Substitutions in an antibody Fv against an FHA domain-containing protein

The target is an FHA domain-containing protein from Sessilibacter corallicola, possibly a single domain of it: MTVPSVKENLSQWSLVANDSWIKGQRFQLAKGAQTIGRSTDATLTFPSKHLSRLHAEITVSEDFLFVTDLKSANGTFVNGKLINSAKIKPGDHIRFDQFSFVVEGPQNHA

The starting Fv has a heavy chain (HC) and a light chain (LC), each numbered sequentially: VH: QVQLQQSRAELARPGASVKMSCKASGYTFTEYTMQWVKQRPGQALEWIGYIIPFSGRTKNNQKFKDKATLTADKSSSTAYMQLSSLTSDDSAVYYCAREGADDEYWGQGTTLTVSS VL: DIVLTQSPAILSVTPGDSVSLSCRASQSVGYNRHWYQQRSHESPRLLITYISRLASGIPSRFSGNGSGTDFTLNINSVETEDFGMYFCQQDSEDGSTFGGGTKLEIK

Computed backbone of the complex, before any changes:
């Protein structure tokens, strides 16, 4: 009996682009830590000169997202406010330079 | 209330290694980046690197790439820095500091003396 | 390799004077520019973060500004507790650097 490979690292959390040329695209997040930036070494790669190579780290835990700015040139913003790091809930808005996202996640997560 | 308690002063020989600790209390350890900074007597601050305790991600100053290793233990809320291949140039006070958007907390420093 | 050059190295003033401390980066840097105070035998203390944001608990006589490669710490009406060392810092994705320091001393 063969069992198909399970996507074991996927979470119920996603970023949904709400601005720019990627508007409407949905990016499902893996469990644990991943990065966003313009470098192909980033987990989520967006080829924009305005985005830092590794701009931010996004970490999925059981109940929340945690975002940490990786000393980006143009900043990381949560609900319009510049942050170093922040705990994220479903419905929050995260912006990396000019790329803005709405966070989707589990409604009943404590 | 936020406290960073650093380990005691160290005396070491050239070529040895030491591992310093920075125990955090009064906040959720995994939610904040921890920096490490070196300061020789009467000199400026020198950035060593940081660790993100939640993920284990580190970034080191190139100067310290092969000198300093940063780790964190989530269960004990403690950050560690190991310094290897010690020389007299490593004699300094070493600080840990917790980053925040509007505040920052520093440990009291650990003095390392490397003496032949 | 971003070098921060602070000027002046030493600033001698009388309490009540207003002063400006300068920091110049060797190349363009982003938002992550900060100022620290260090009194004798103490750990550094964050004063200004992100060029102009006053850190929590810091008196409003401190302010910061900057553009291009230059950024400045202003102290309006120096108090006796303000004497000591001041360091600027930049953070970037390639690492962080500190300036060499400015000593603020009583005239």
């Amino acid at each position: 009996m063969t069992v198909p490979s399970v996507k074991e690292n996927l979470s119920q959390w996603s970023l949904v682009a709400n601005d720019s040329w990627i508007k409407g695209q949905r990016f499902q997040l893996a469990k644990g830590a991943q990065t966003i930036g313009r470098s192909t070494d980033a987990t989520l790669t967006f080829p924009s000169k305005h985005l830092s190579r590794l701009h931010a780290e996004i970490t999925v835990s059981e109940d929340f997202l945690f975002v940490t700015d990786l000393k980006s040139a143009n900043g990381t913003f949560v609900n319009g406010k510049l942050i170093n790091s922040a705990k994220i809930k479903p419905g929050d808005h995260i912006r990396f330079d000019q790329f803005s996202f709405v966070v989707e996640g589990p409604q009943n997560h404590a | 209330q936020v406290q960073l308690q650093q380990s005691r002063a160290e005396l070491a020989r050239p070529g040895a290694s030491v591992k310093m600790s920075c125990k955090a209390s009064g906040y959720t350890f995994t939610e904040y980046t921890m920096q490490w900074v070196k300061q020789r007597p009467g000199q400026a601050l020198e950035w060593i690197g940081y660790i993100i305790p939640f993920s284990g991600r580190t970034k080191n100053n190139q100067k310290f790439k092969d000198k300093a290793t940063l780790t964190a233990d989530k269960s004990s809320s403690t950050a560690y820095m190991q310094l290897s291949s010690l020389t007299s140039d490593d004699s300094a006070v070493y600080y840990c500091a917790r980053e925040g958007a509007d505040d920052e907390y520093w440990g009291q420093g650990t003095t390392l003396t490397v003496s032949s | 390799d971003i070098v921060l050059t602070q000027s002046p190295a030493i600033l001698s003033v009388t309490p009540g004077d207003s002063v400006s401390l300068s920091c110049r980066a060797s190349q363009s840097v982003g938002y992550n520019r900060h100022w620290y105070q260090q009194r004798s035998h103490e750990s550094p203390r964050l004063l200004i973060t992100y060029i102009s944001r006053l850190a929590s608990g810091i008196p409003s006589r401190f302010s910061g500004n900057g553009s291009g490669t230059d950024f400045t710490l202003n102290i309006n009406s120096v108090e006796t507790e303000d004497f000591g060392m001041y360091f600027c810092q930049q953070d970037s994705e390639d690492g962080s650097t500190f300036g060499g320091g400015t000593k603020l001393e009583i005239k």

All structures and outcomes here are a model's predictions, plausible but untested by experiment.

What happens if an acidic side chain is shortened by one carbon, as in HC E31D? The glutamate, in CDR-H1, rests against target F66 and hydrogen-bonds through its backbone to target S85. Predicted binding is stronger, and this mutant becomes the parent sequence. The aspartate keeps the hydrogen bond and trades the F66 contact for a salt bridge with target K87, probably because the shorter side chain places its charge better. Elsewhere, HC W47 now meets target K71, and LC N32 gains a backbone hydrogen bond with target A73.

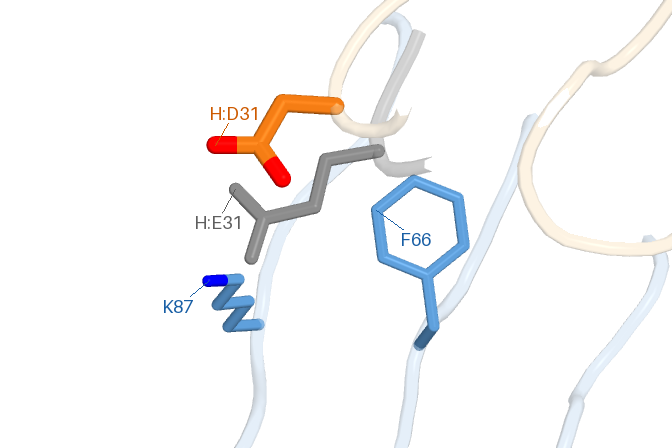
HC E31D beside target F66 and K87, with the old side chain in gray, the new one in orange and target residues in blue. Here and below, any dashes link polar atoms that lie close in one sampled model; the text follows the consensus of the predictions, so the two can differ.

How do LC N32S, D91S and E93Y fare together? N32, in CDR-L1, bonds to the target backbone at S72 and A73. In CDR-L3, D91 pairs with target K71, and E93 with target R38 and R53. By the model, this mutant is far less likely to bind. It cannot be placed reliably, so its contacts are unknown. Removing two acids from a basic patch is a plausible cause, but the three effects cannot be separated here.

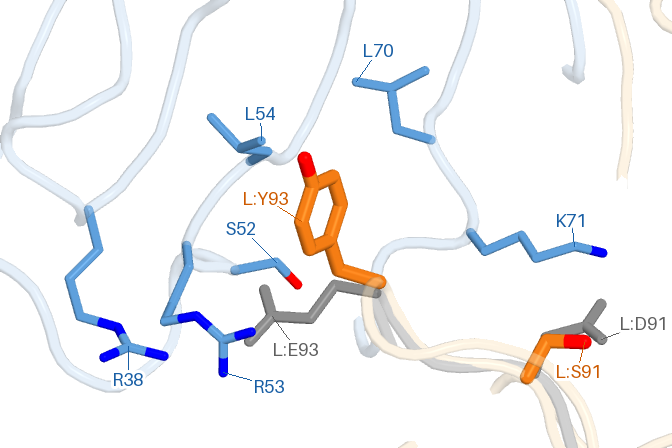
LC E93Y and D91S, laid onto the parent's pose, with target R38, R53 and K71.

What about HC F54L and R57S with LC G95S? In CDR-H2, F54 lies against target T59, F64 and F66, and R57 against target E57 and L70. LC G95 only grazes target K71. The mutant ranks far lower. HC L54 reaches the same residues as the ring did, HC S57 hydrogen-bonds to target E57, and LC S95 has no lasting contact. Some new packing appears nearby, but HC D31 loses its salt bridge. The smaller side chains may cover the target's strands less well.

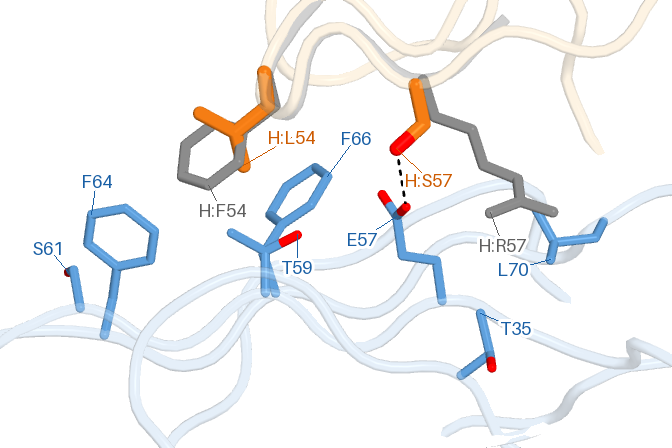
HC F54L and R57S with target E57, T59, F64, F66 and L70.

Do changes as small as HC I52V, LC G30S and LC G95A matter? HC I52 sits on target T68, LC G30 brushes target A73 and N74, and LC G95 skims target K71. Predicted binding is much weaker. The valine still meets T68 and the serine rests on A73, while the alanine makes no stable contact. However, LC Y31 and N32 both lose their backbone bonds with target A73, though N32 gains a bond to the target K71 backbone. One or both glycines may allow a loop shape that other residues disfavor.

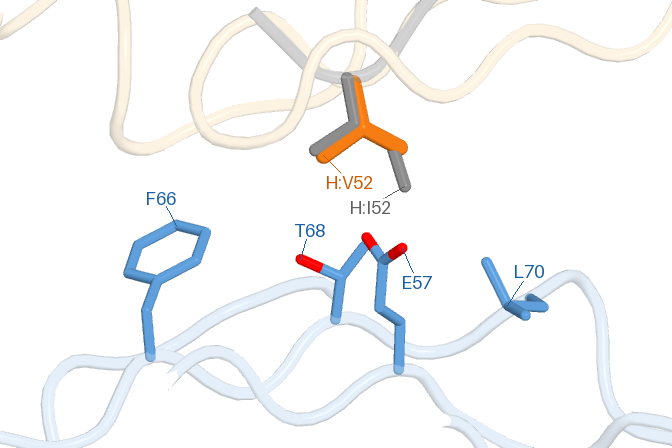
HC I52V among target E57, F66, T68 and L70.

What does an aromatic ring do in CDR-L2, with LC R53Y alone? The binder's arginine leans on target L82. The model finds the mutant much less likely to bind. The tyrosine holds no steady contact, which suggests that the long, flexible arginine reaches the leucine where a rigid ring does not.

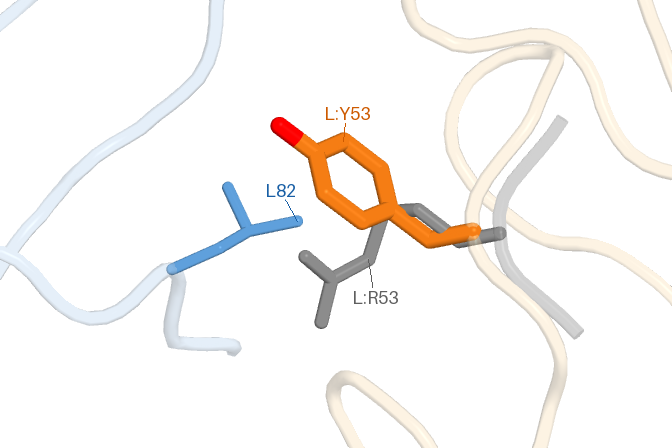
LC R53Y near target L82.

Where would you rank HC T33N combined with LC G30I and D91Q? HC T33 lightly touches target T68 and N84, LC G30 lightly touches target A73 and N74, and LC D91 forms a salt bridge with target K71. It ranks far below the parent sequence, with no dependable bound arrangement. Crowding at the former glycine is one possibility, but no contacts are available to tell the substitutions apart.

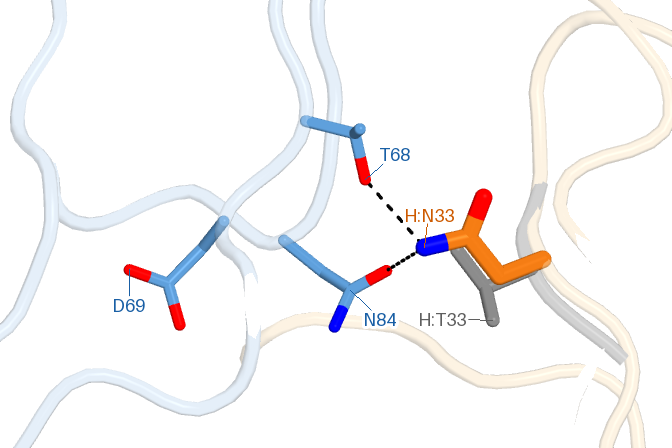
HC T33N with target T68, D69 and N84.

And what of LC E93Y by itself? The glutamate pairs with target R38 and R53, lies along target S52 and R53, and bonds to the backbone of that same R53. Predicted binding is far weaker, and the model settles on no clear complex. A bulky, neutral ring seems a poor replacement for an acid beside two arginines. This substitution could alone account for the earlier triple mutant that contained it, leaving its companions unjudged.

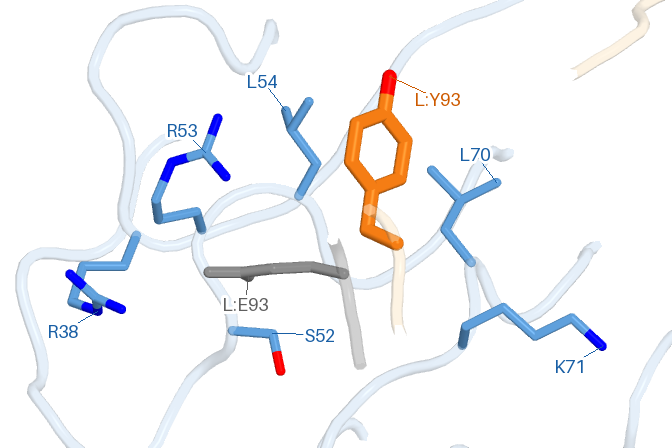
LC E93Y with target R38, S52, R53 and K71.

What follows from placing new rings through HC F54Y, LC Y50H and LC S92Y? HC F54 covers target T59, F64 and F66, LC Y50 contacts target G75 and L82, and LC S92 just reaches target K71. The result ranks much lower. HC Y54 keeps its neighbors and LC Y92 finds target A73, but LC H50 hardly reaches L82. The HC W47 contact with target K71 and the LC N32 backbone bond with A73 also disappear. Poorer cover of the leucine and a disturbed CDR-L1 may both contribute.

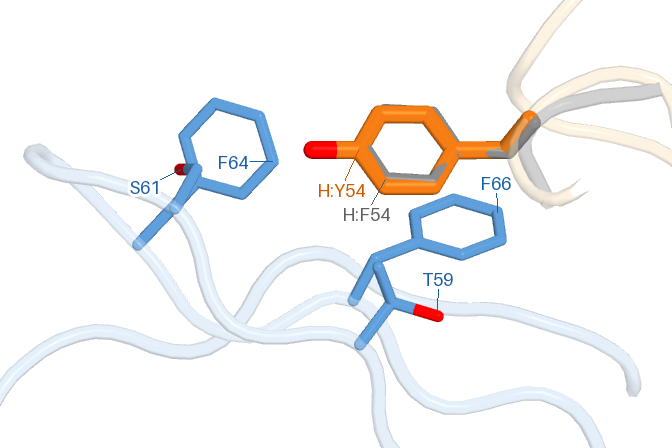
HC F54Y beside target T59, S61, F64 and F66.

How does an amide compare with an acid in HC D31Q? The aspartate holds the salt bridge to target K87 and the backbone bond to target S85. Binding is much less likely, by the model, and no trustworthy pose emerges. Glutamine is both longer and uncharged, so either property could be responsible.

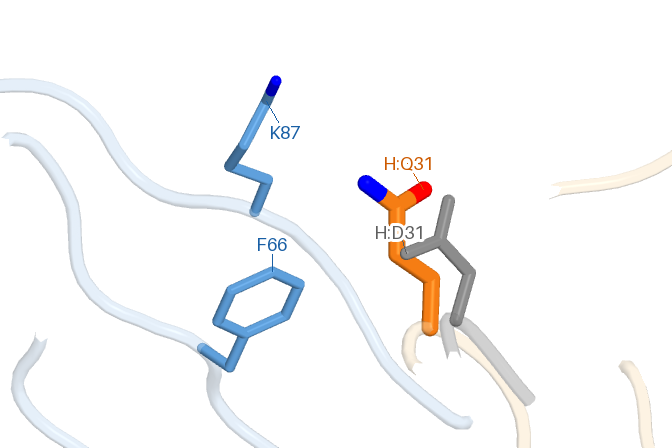
HC D31Q next to target F66 and K87.

What do you expect from LC Y31I, D91S and E93D? Y31 shares a backbone bond with target A73, D91 pairs with target K71, and E93 pairs with target R38 and R53. This mutant ranks higher, and all three substitutions enter the parent sequence. LC I31 keeps the backbone bond and adds contact with target N74. LC D93 retains both arginine partners and adds a hydrogen bond from its own backbone to target R53. LC S91 still touches K71 without the salt bridge, and LC Y50 leaves target G75. The acid at LC 91 is thus dispensable in this combination, perhaps because HC E99 also pairs with that lysine, but no single substitution can take the credit.

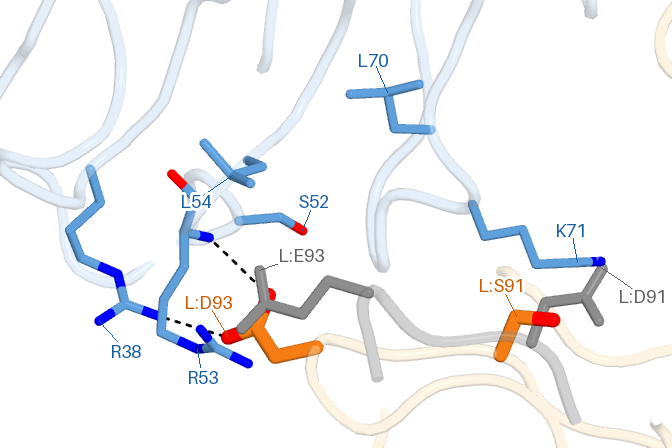
LC E93D and D91S with target R38, S52, R53 and K71.

What if the side chain is removed altogether, with HC D31G? In the new parent sequence, the aspartate still engages target S85 and K87. Predicted binding becomes much weaker. Glycine preserves the backbone bond to S85 but cannot form the salt bridge. That points to the charged side chain as valuable, although extra loop flexibility may also play a part.

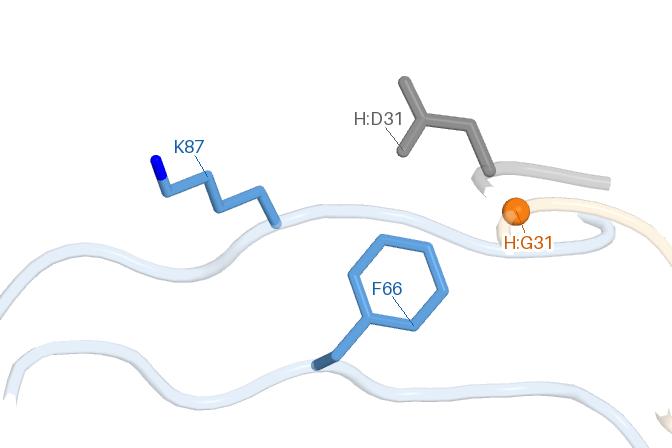
HC D31G with target F66 and K87.

What comes of HC D102F and E104Q, in CDR-H3, together with LC I51T, in CDR-L2? None of the old residues holds a steady contact with the target. The mutant is more likely to bind, by the model, and all three are carried forward. HC F102 grazes target L82, and the other two stay out of contact. LC I31 now rests on target A73, and LC N32 exchanges its A73 backbone bond for packing and a hydrogen bond with target K71, which HC W47 and Y50 release. These mixed shifts do not clearly explain the gain.

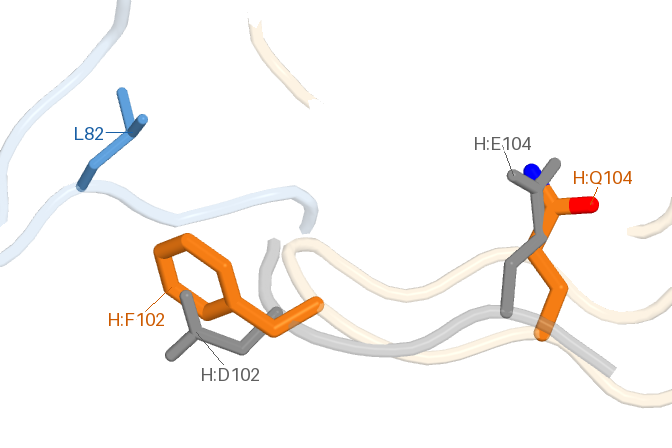
HC D102F and E104Q with target L82.

Suppose the charges are rearranged by HC D31T, HC Y32E and LC I31K: which way does the prediction move? HC D31 pairs with target K87, HC Y32 brushes target S85, and LC I31 nestles against target A73, N74 and L82. The mutant ranks far lower. HC T31 touches target F66 but has no salt bridge, and LC K31 keeps only its backbone bond to A73. New interactions, including HC E32 with S85 and HC R57 pairing with target E57, apparently cannot repay the lost K87 pairing and nonpolar contact.

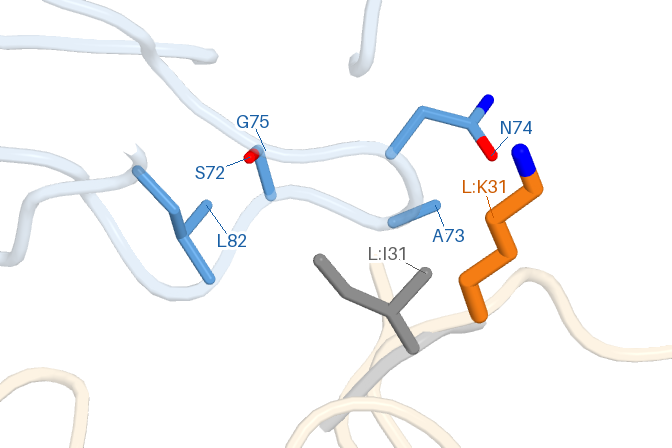
LC I31K beside target S72, A73, N74, G75 and L82.

How does the model treat HC T33L and S55R with LC Y50V? HC T33 skims target T68 and N84, HC S55 hydrogen-bonds to target E57, and LC Y50 lies on target L82. It predicts far weaker binding and offers no reliable placement. Arginine might seem a natural partner for that glutamate, but it may be too large for the serine's place. Either of the other substitutions could equally be the cause.

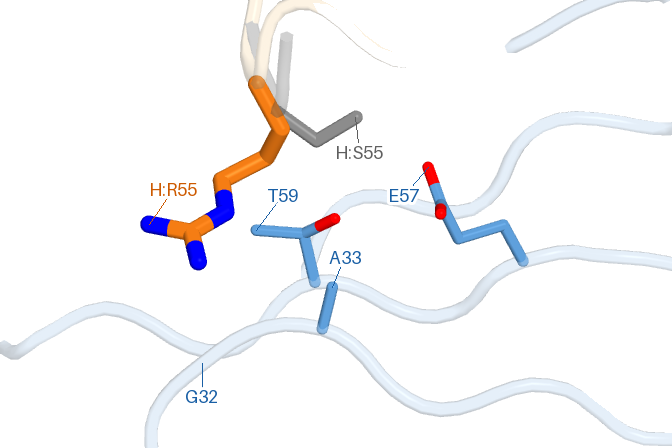
HC S55R with target G32, A33, E57 and T59.

What if two starting residues return, through HC D31E and LC S91D, alongside HC F102I? HC D31 engages target S85 and K87, LC S91 touches target K71, and HC F102 just reaches target L82. Predicted binding is much weaker. Yet HC E31 forms the K87 salt bridge this time, and LC D91 regains its bridge to K71. HC I102 loses touch with the target, and although packing is gained elsewhere, LC I31 no longer rests on target A73 and LC N32 lets go of K71. Those losses may matter, but the cause is uncertain; an added salt bridge does not guarantee a higher rank.

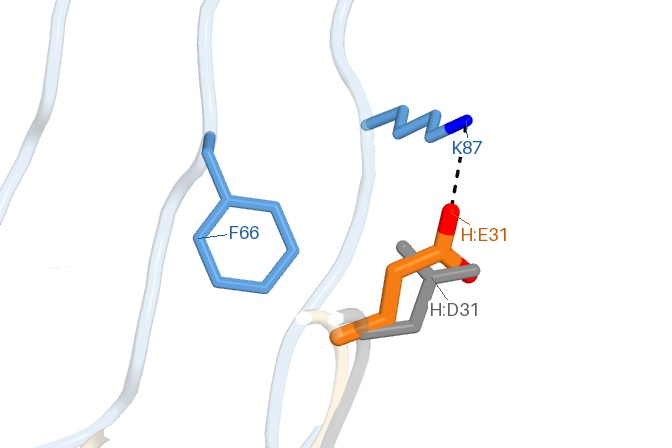
HC D31E near target F66 and K87.

What is the effect of HC Y32F with LC S92G and D94P? HC Y32 has slight contact with target S85, as LC S92 does with target L70 and K71, while LC D94 forms a salt bridge with target R53. The mutant ranks lower. The phenylalanine and glycine remain marginal, the proline makes no lasting contact, and LC D93 loses a hydrogen bond to the target L54 backbone. The missing charge and an altered CDR-L3 shape are likely contributors.

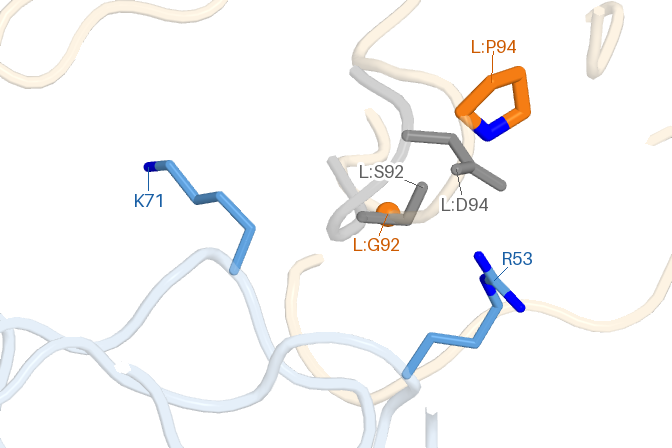
LC S92G and D94P with target R53 and K71.

The best design overall ranks far higher than the start and carries HC E31D, D102F and E104Q with LC Y31I, I51T, D91S and E93D: VH: QVQLQQSRAELARPGASVKMSCKASGYTFTDYTMQWVKQRPGQALEWIGYIIPFSGRTKNNQKFKDKATLTADKSSSTAYMQLSSLTSDDSAVYYCAREGAFDQYWGQGTTLTVSS VL: DIVLTQSPAILSVTPGDSVSLSCRASQSVGINRHWYQQRSHESPRLLITYTSRLASGIPSRFSGNGSGTDFTLNINSVETEDFGMYFCQQSSDDGSTFGGGTKLEIK

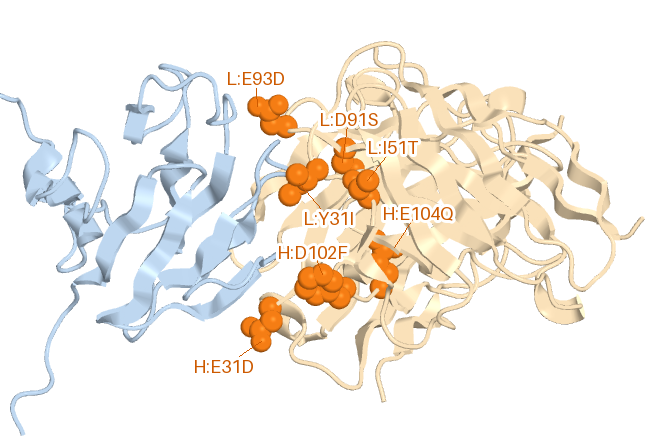
The whole final complex, with the target in pale blue, the binder in pale orange and side chains that differ from the start as orange spheres.

What, then, does this target want from a binder? The predictions favor well-placed acids facing its basic residues: aspartate at HC 31 for target K87, aspartates at LC 93 and 94 for target R53, and the unvaried HC E99 for target K71. Single substitutions give the firmest support at HC 31 and LC 93, while a small neutral serine serves at LC 91.

Around these charges, the favored design sets HC F54 against target T59, F64 and F66, HC I52 against target T68, and HC S55 and R57 beside target E57. LC I31 and Y50 cover target L82, while LC I31 and N32 hydrogen-bond to the target backbone from K71 to A73.

The predictions argue against neutral residues at HC 31 and against tyrosine at LC 93 or LC 53. With less certainty, because the substitutions come in groups, they also discourage shrinking the CDR-H2 packing residues or LC Y50, enlarging HC T33 or S55, putting proline at LC 94, and replacing the glycines at LC 30 and 95.